# Sequence variants of a nanobody against a MoaF-like domain-containing protein

The target was a MoaF-like domain-containing protein, and the sequence used may be only one domain of it. The binder was a nanobody, a single antibody domain of 121 residues. Structures and outcomes alike were computed with a structure prediction model; nothing here was measured, and whether any of these designs really binds is unknown. Residues are numbered sequentially along each chain, not by an antibody scheme.

Target sequence: MTAALPGFAGRTYLFEVDNGAAFRNSYSADGTRLRWEGLGESAGQYEDVPLHTAAIAPGIWFISWTERSGITVSHVMDLNSLTVKVFWTWEGETGRVGELHTGTLTPA

Starting design: QVQLVESGGGLVQAGGSLRLSCAASGFTFIIIITHWYRQAPGKEREWVAAINYDGGRTHYADSVKGRFTISRDNAKNTVYLQMNSLKPEDTAVYYCNVLVADVEGEEYIYWGQGTQVTVSA

Co-folded model of the target and the binder:
């Protein structure tokens, strides 16, 4: 008997963002945690974070987390197309900054 | 319960072709995306290809692009992996992996039992 799990549970993806950033994202077996690891210019950076998730539609998820640095990340993950819309926020010199990006997922 | 049955594996000489099938059966589900993975002895599982529910999007690992084609037949709930120009490096057990949703929107991940592909030099 198979228990229900979000489709990203237990999977690892290469996440490539339209600004050139790239990460290896590994989701825990129950889908409640993410270990992200920076690649390329972000090599050596990583964090294991608890996730806030909500199902939007079959295969489409809203996923958010916060990082030690104060960066907040929200994904709309579409497992039908293996794409992500991502919104990042951080504290800039003159206040909070936010950027919207698109990225792709390649299973690893 | 969804059941996945892979078939079409076998022994083939390098340069040959095989077509793998992954047939899904069971109670009513919506298929979201189907993947093929492979695993050679002593190696980590490797992602190969994916096709979404209507066949409109396909994705391939770099190691198989141009040689493998994933397709689907929704009337039979079957996904195919056409493997051409096979190399000894393609030798592995091939598994299908399916993400489905039930009528209440709950998601489930299913794996097949695997089918062996052996490519001789």
């Amino acid at each position: 008997m198979t228990a229900a799990l979000p489709g990203f549970a237990g999977r690892t993806y290469l996440f490539e963002v339209d600004n050139g950033a790239a990460f290896r994202n590994s989701y825990s077996a129950d889908g409640t945690r993410l270990r992200w690891e920076g690649l390329g210019e972000s090599a050596g950076q990583y964090e294991d974070v608890p996730l806030h998730t909500a199902a939007i539609a079959p295969g489409i998820w809203f996923i958010s987390w916060t990082e030690r640095s104060g960066i907040t990340v929200s994904h709309v993950m579409d497992l039908n197309s293996l794409t992500v819309k991502v919104f990042w926020t951080w504290e800039g010199e003159t206040g909070r900054v936010g950027e919207l990006h698109t990225g792709t997922l390649t299973p690893a | 319960q969804v059941q996945l049955v892979e078939s079409g594996g076998g022994l083939v000489q390098a340069g040959g072709s095989l077509r793998l099938s992954c047939a899904a059966s069971g109670f009513t589900f919506i298929i979201i995306i189907t993947h093929w993975y492979r695993q050679a002895p002593g190696k980590e599982r490797e992602w190969v290809a994916a096709i979404n529910y209507d066949g409109g999007r396909t994705h391939y690992a770099d190691s198989v692009k141009g040689r493998f084609t994933i397709s689907r037949d929704n009337a039979k709930n079957t996904v195919y992996l056409q493997m051409n120009s096979l190399k000894p490096e393609d030798t592995a057990v091939y598994y299908c992996n399916v993400l489905v949703a039930d009528v209440e929107g709950e998601e489930y991940i299913y794996w097949g039992q695997g089918t062996q592909v052996t490519v001789s030099a």

The target site combined strand residues (R11, A57, W61, L82, T106 and P107) with three loop stretches: A4 to G7, P58 to G59, and L79 to S81. Much of this surface is nonpolar, but R11 carries a positive charge, and the loops expose backbone groups able to form hydrogen bonds.

The starting nanobody met this site with all three CDR loops. In CDR1, I32 packed on target P58, G59 and N80, and I33 on L82. In CDR2, R57 lay on S81 and H59 on L82. CDR3 contributed most: E107 bonded with L5 backbone to backbone, and its side chain reached W61 and the backbones of G7 and G59. Framework residue W47 packed on T106 and P107. Each variant below carried one replacement in the best design so far.

## 1. N52S

N52 sits in CDR2, where its side chain only grazed target N80. The replacement put a smaller polar residue there. Versus the starting design, N52S was predicted to bind worse, so N52 was kept. The serine made the same marginal contact with N80, so the contacts do not explain the loss.

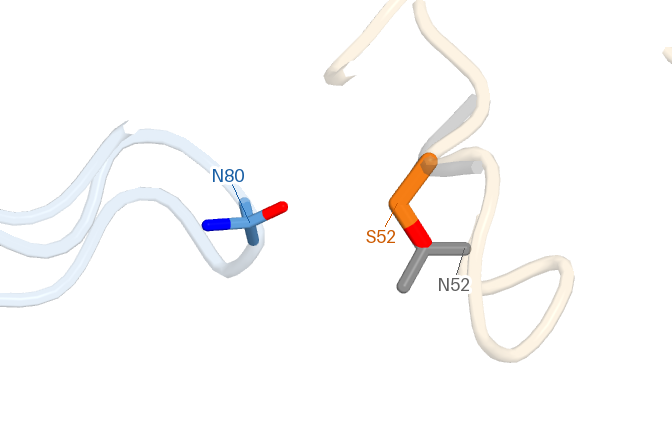
Close-up of N52S beside target N80, with the old side chain in gray, the new one in orange and the target in blue. Here and below, any dashes link polar atoms that lie close in one sampled model; only those that persist from model to model count as bonds in the text.

## 2. Y110W

Y110 lies near the end of CDR3 and made only a slight contact with target T2. The replacement exchanged one aromatic ring for a larger one. For Y110W, predicted binding went down, and Y110 was retained. The tryptophan touched T2 no more firmly than the tyrosine had. The added bulk may have fitted poorly, but the contacts do not show this.

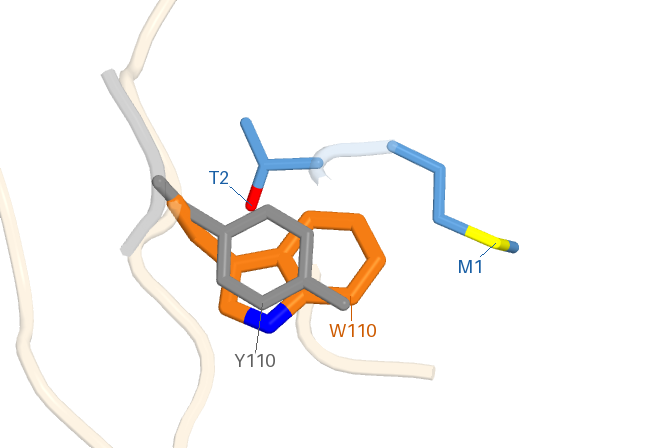
Close-up of Y110W near target M1 and T2.

## 3. N97Y

N97, at the start of CDR3, held a hydrogen bond to target R11. The replacement introduced a much larger, aromatic side chain. What followed from N97Y was a severe impairment of predicted binding, and the asparagine stayed. The model did not settle on a trustworthy placement for this variant, so no new contacts can be read from it. A likely reason is size: the space that held asparagine probably could not take a tyrosine.

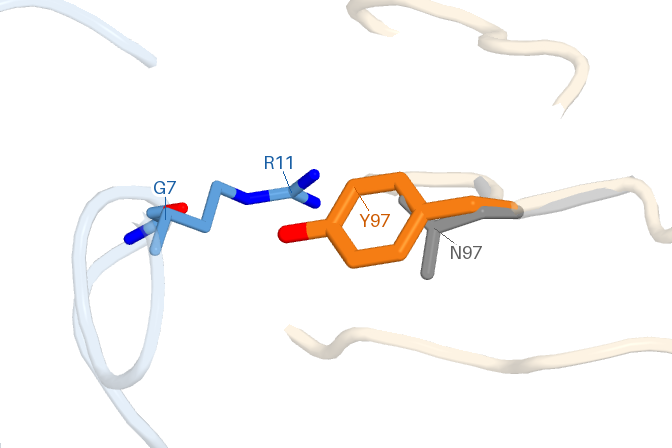
Close-up of N97Y near target G7 and R11, with the variant laid onto the earlier design's pose.

## 4. R57L

R57, in CDR2, packed on target S81. The replacement removed its positive charge and left a shorter, nonpolar side chain. Grafting R57L onto the best design so far was predicted to improve its grip on the target, and L57 was carried forward. The leucine still packed on S81. The arginine's charge had no acidic partner among its contacts, so a nonpolar residue probably suited this spot better.

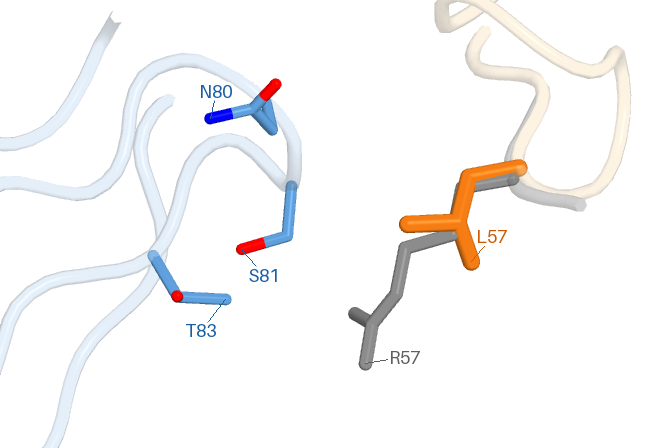
Close-up of R57L near target N80, S81 and T83.

## 5. Y108R

Y108, in CDR3, packed its aromatic ring on target T2, A3 and A4, near the start of the target chain. The replacement put a flexible, charged side chain in its place. Set against the best design so far, Y108R underperformed it in the predictions, and Y108 was kept. The arginine made only loose contact with T2, A3, A4 and L5. Elsewhere, N97 lost its hydrogen bond to R11 and I109 its packing on G7. A charged residue probably gained little from these mostly small, nonpolar neighbors.

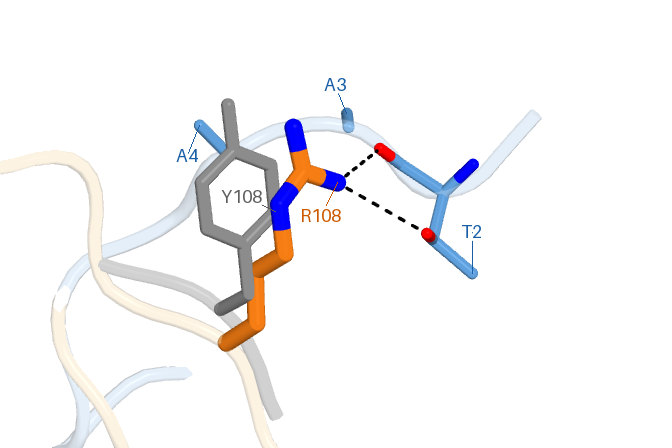
Close-up of Y108R near target T2, A3 and A4.

## 6. I32Y

I32, in CDR1, packed on target P58, G59 and N80, bridging two of the target's loops. The replacement brought in a larger aromatic residue with a polar hydroxyl group. The computed tendency of I32Y was to worsen binding, and by a wide margin, so I32 remained. No reliable placement emerged, leaving the tyrosine's contacts unknown. The likeliest reason is that the ring was too large for the space the isoleucine had filled.

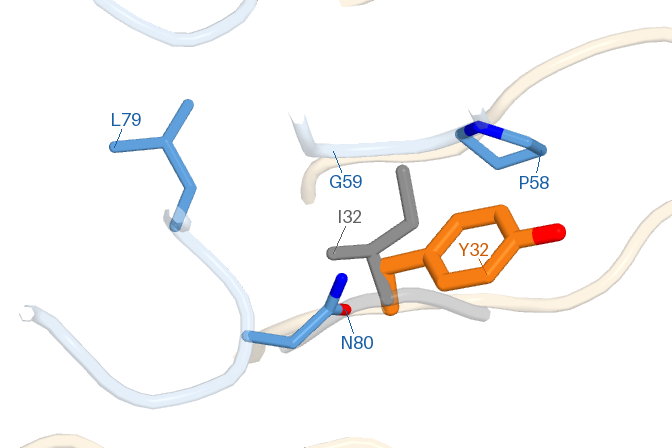
Close-up of I32Y near target P58, G59, L79 and N80.

## 7. Y53L

Y53, in CDR2, made a faint contact with target N80. The replacement removed both the aromatic ring and its hydroxyl group. Versus the best design so far, Y53L was predicted to bind worse, and the tyrosine was retained. L53 had no lasting contact with the target. Losing so slight a touch may have contributed, but it is thin evidence for a cause.

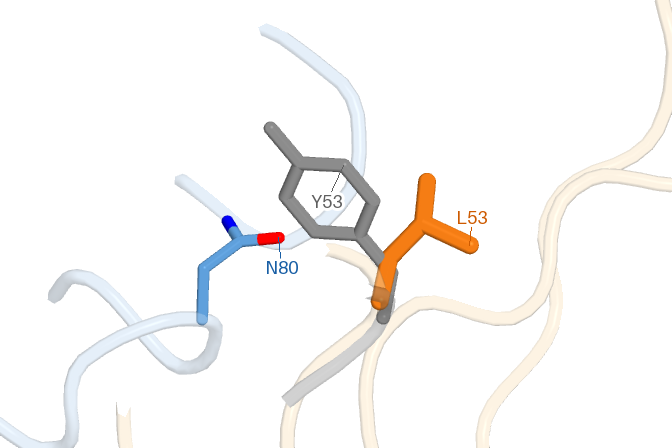
Close-up of Y53L near target N80.

## 8. I109H

I109, in CDR3, packed on target G7. The replacement exchanged a purely nonpolar side chain for a ring that can form hydrogen bonds. For I109H, predicted binding went up, and H109 joined L57 in the best design so far. The histidine's side chain formed a hydrogen bond to the backbone of G7 and packed on R11. Nearby, E106 gained packing on L5 and a hydrogen bond to its backbone, and I32 gained packing on L79. In exchange, N97 lost its hydrogen bond to R11, A101 its packing on P58, and Y108 its packing on T2. The new polar contact with G7 is a plausible reason for the gain, though the wider rearrangement may have shared in it.

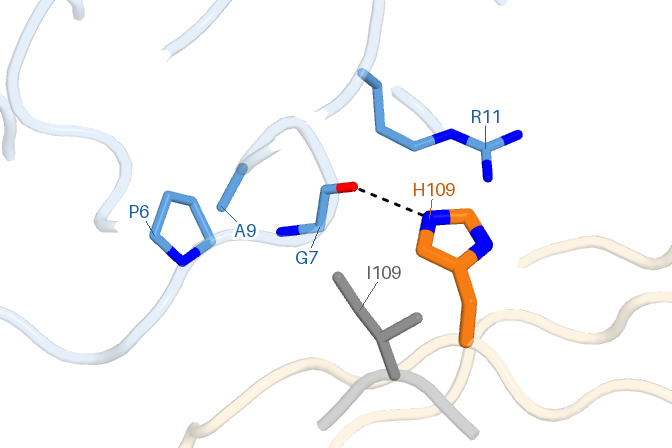
Close-up of I109H near target P6, G7, A9 and R11.

## 9. I32L

In the updated design, I32 packed on target P58, G59, L79 and N80. This replacement kept the side chain nonpolar and the same size, changing only its branching. What followed from I32L was no clear net effect on predicted binding, and the isoleucine was kept. The leucine packed on P58 alone, and neighboring I30 lost its own packing on P58. The similar outcome despite fewer contacts suggests that a nonpolar side chain of this size is what mattered most here.

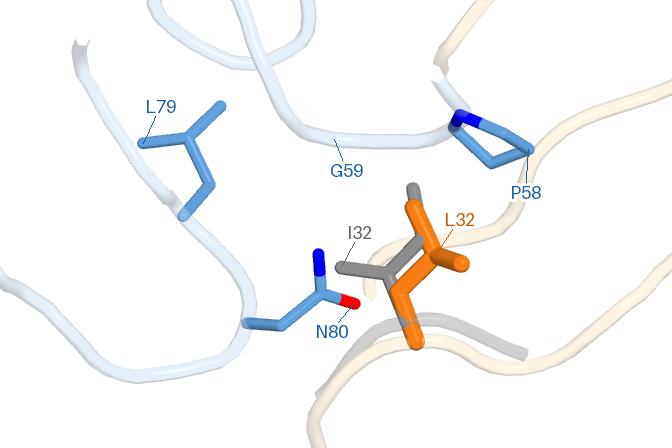
Close-up of I32L near target P58, G59, L79 and N80.

## 10. H59A

H59, in CDR2, now formed a side-chain hydrogen bond to the backbone of target S81 while packing on L82. The replacement cut the side chain back to a single methyl group. Grafting H59A onto the best design so far was predicted to loosen its grip greatly, so H59 stayed. The alanine kept no steady contact with the target, and Y108 also lost its packing on L5. Alanine is too small and nonpolar to replace either of the histidine's roles, which probably accounts for much of the loss.

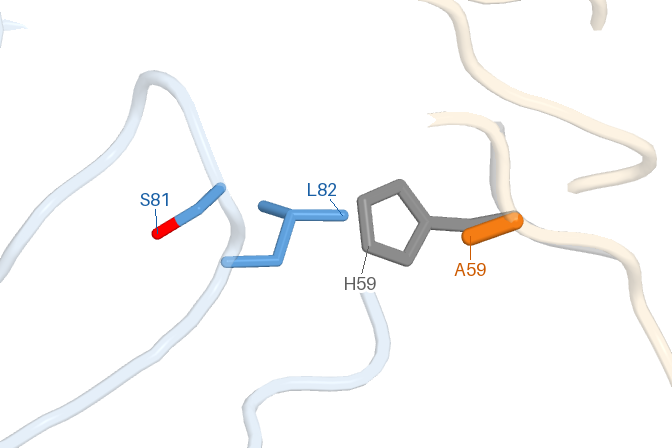
Close-up of H59A near target S81 and L82.

## 11. N52S, on the updated design

The replacement from the first variant was made again, now alongside L57 and H109. N52 still only brushed target N80. Set against the best design so far, N52S underperformed it by far in the predictions, and N52 was kept. This time the model gave no dependable placement, so the contacts cannot say why. The outcome pointed the same way as before, but the predicted loss was larger.

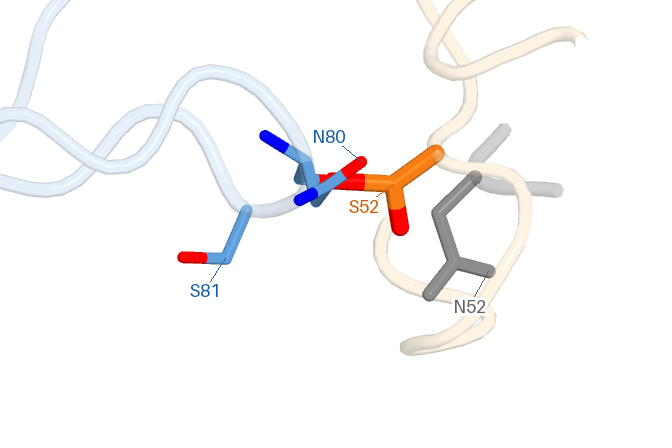
Close-up of N52S near target N80 and S81.

## 12. N52L

At the same position, with the same marginal contact to target N80, this replacement supplied a nonpolar side chain. The computed tendency of N52L was again to worsen binding, by a large margin, and the asparagine remained. The predicted placement was once more too uncertain to interpret. Neither the smaller polar serine nor the nonpolar leucine could stand in for asparagine, whose value the faint contact with N80 does not explain.

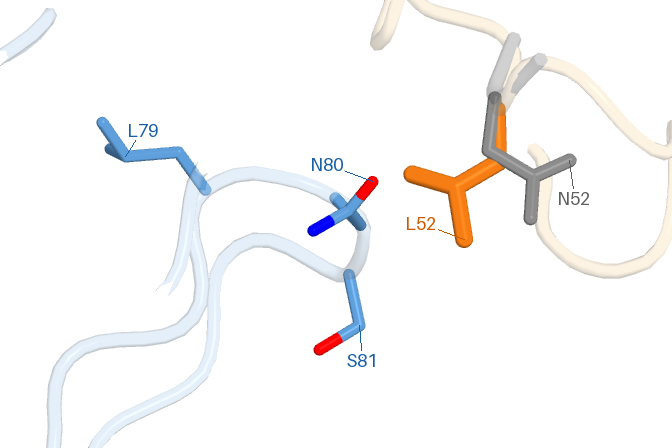
Close-up of N52L near target L79, N80 and S81, with the variant laid onto the earlier design's pose.

## 13. L99N

L99, in CDR3, packed on target G7 and L79. The replacement substituted a polar side chain for a nonpolar one. Versus the best design so far, L99N was predicted to bind worse, and L99 was kept. The asparagine did form a hydrogen bond to R11, and N97 regained its own, while A101 packed on P58 and Y108 on T2. However, E106 lost its packing and hydrogen bond at L5, and E107 its packing on P6. Losing the nonpolar contact with L79 was probably part of the cost, which the new polar contacts did not make good.

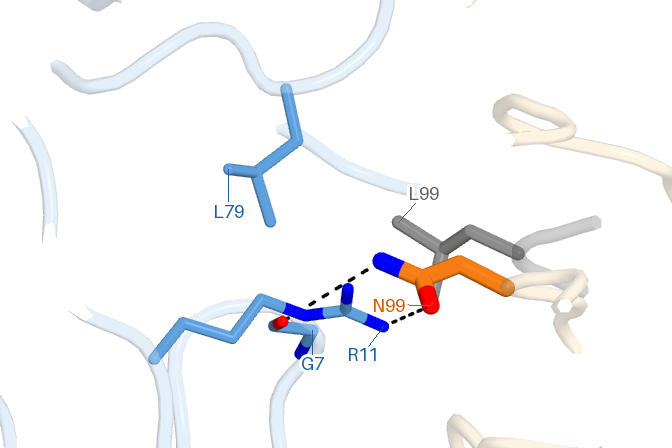
Close-up of L99N near target G7, R11 and L79.

## 14. N97Q

N97 was by now only lightly in contact with target R11. The replacement kept the same amide group on a longer side chain. For N97Q, predicted binding went down, and N97 was retained. The glutamine touched R11 just as lightly. A101 gained packing on P58, and Y108 on T2 and A3, but Y108 lost its packing on L5, as E106 did along with its hydrogen bond there. Like tyrosine, glutamine is larger than asparagine, so this position may have little room to spare.

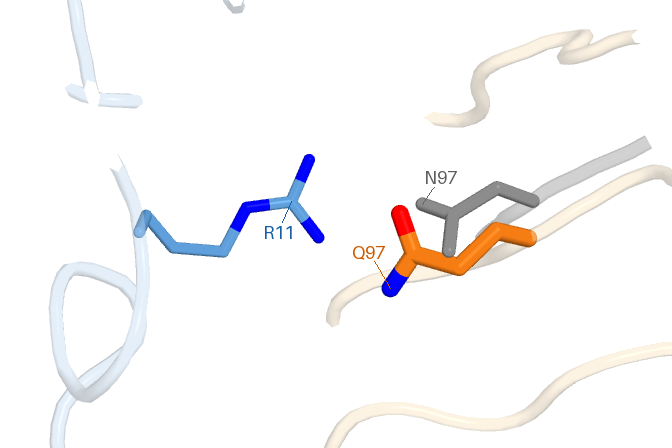
Close-up of N97Q near target R11.

## 15. H109L

H109 held its side-chain hydrogen bond to the backbone of target G7 and packed on R11. The replacement returned a nonpolar residue to the position. What followed from H109L was an impairment of predicted binding, so H109 stayed. The leucine still packed on R11 but could not form the hydrogen bond. E106 again lost its contacts with L5, and I30 its packing on P58, although N97 recovered its hydrogen bond to R11, A101 packed on P58 and Y108 on T2. Together with I109H, this suggests that a polar side chain suits the position better than a nonpolar one.

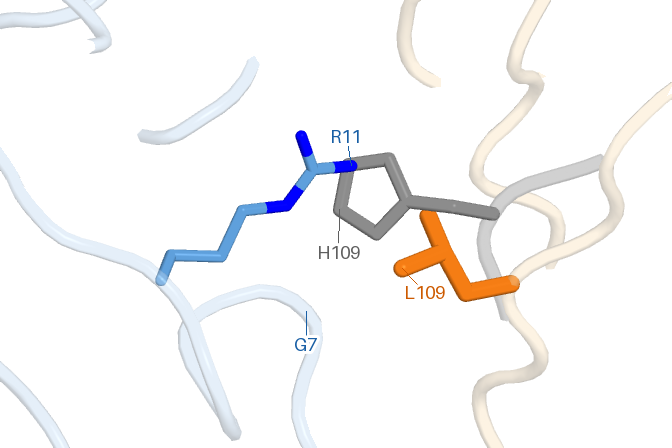
Close-up of H109L near target G7 and R11.

## 16. V100A

V100, in CDR3, had no steady contact with the target. The replacement trimmed it to a smaller nonpolar residue. Grafting V100A onto the best design so far was predicted to improve its grip on the target, and A100 was carried forward. The alanine made no steady contact either, so the contacts do not explain the gain. An indirect effect on the CDR3 loop is possible but was not shown.

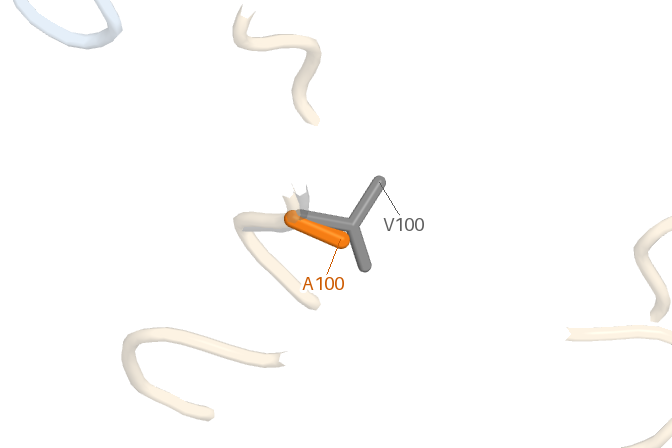
Close-up of V100A, where no target residue is close enough to be drawn.

## The overall best design

The best design overall combined R57L, I109H and V100A, and was predicted to bind far better than the starting nanobody. Its computed interface was a confident one.

Final design: QVQLVESGGGLVQAGGSLRLSCAASGFTFIIIITHWYRQAPGKEREWVAAINYDGGLTHYADSVKGRFTISRDNAKNTVYLQMNSLKPEDTAVYYCNVLAADVEGEEYHYWGQGTQVTVSA

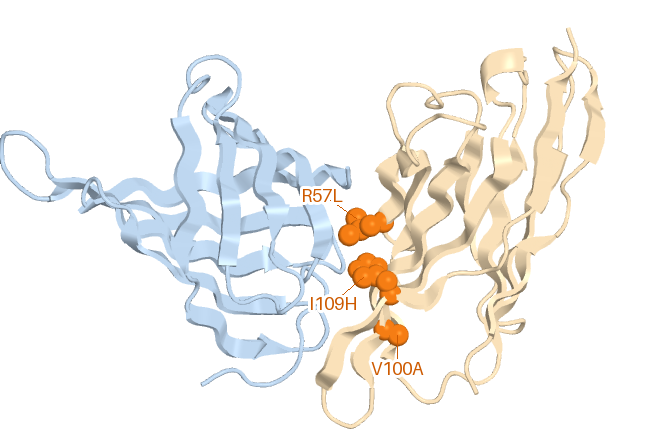
The whole final complex, with the target in pale blue, the binder in pale orange and the side chains that differ from the start as orange spheres.

## What this target wants from a binder

The predictions favor a nonpolar CDR1 and CDR2 surface against the target's P58 to G59 and L79 to L82 stretches. Position 32 calls for a medium-sized nonpolar side chain: isoleucine and leucine ranked about the same, while tyrosine fared far worse. At 57, leucine was preferred to arginine. H59 should be kept, since it both packs and forms a hydrogen bond, and alanine did neither.

In CDR3, the predictions favor a nonpolar residue at 99, an aromatic rather than a charged one at 108, and histidine at 109, where both isoleucine and leucine ranked lower. E106 and E107 reach the L5 to G7 loop, with E107 also reaching G59 and W61. Neither was varied, so their importance is inferred from contacts alone.

The changes to avoid are larger side chains at 97 and any of the tested replacements at 52, 53 and 110, even though these last three barely met the target. That caution, like the benefit of alanine at 100, rests on predicted outcomes that the contacts leave unexplained.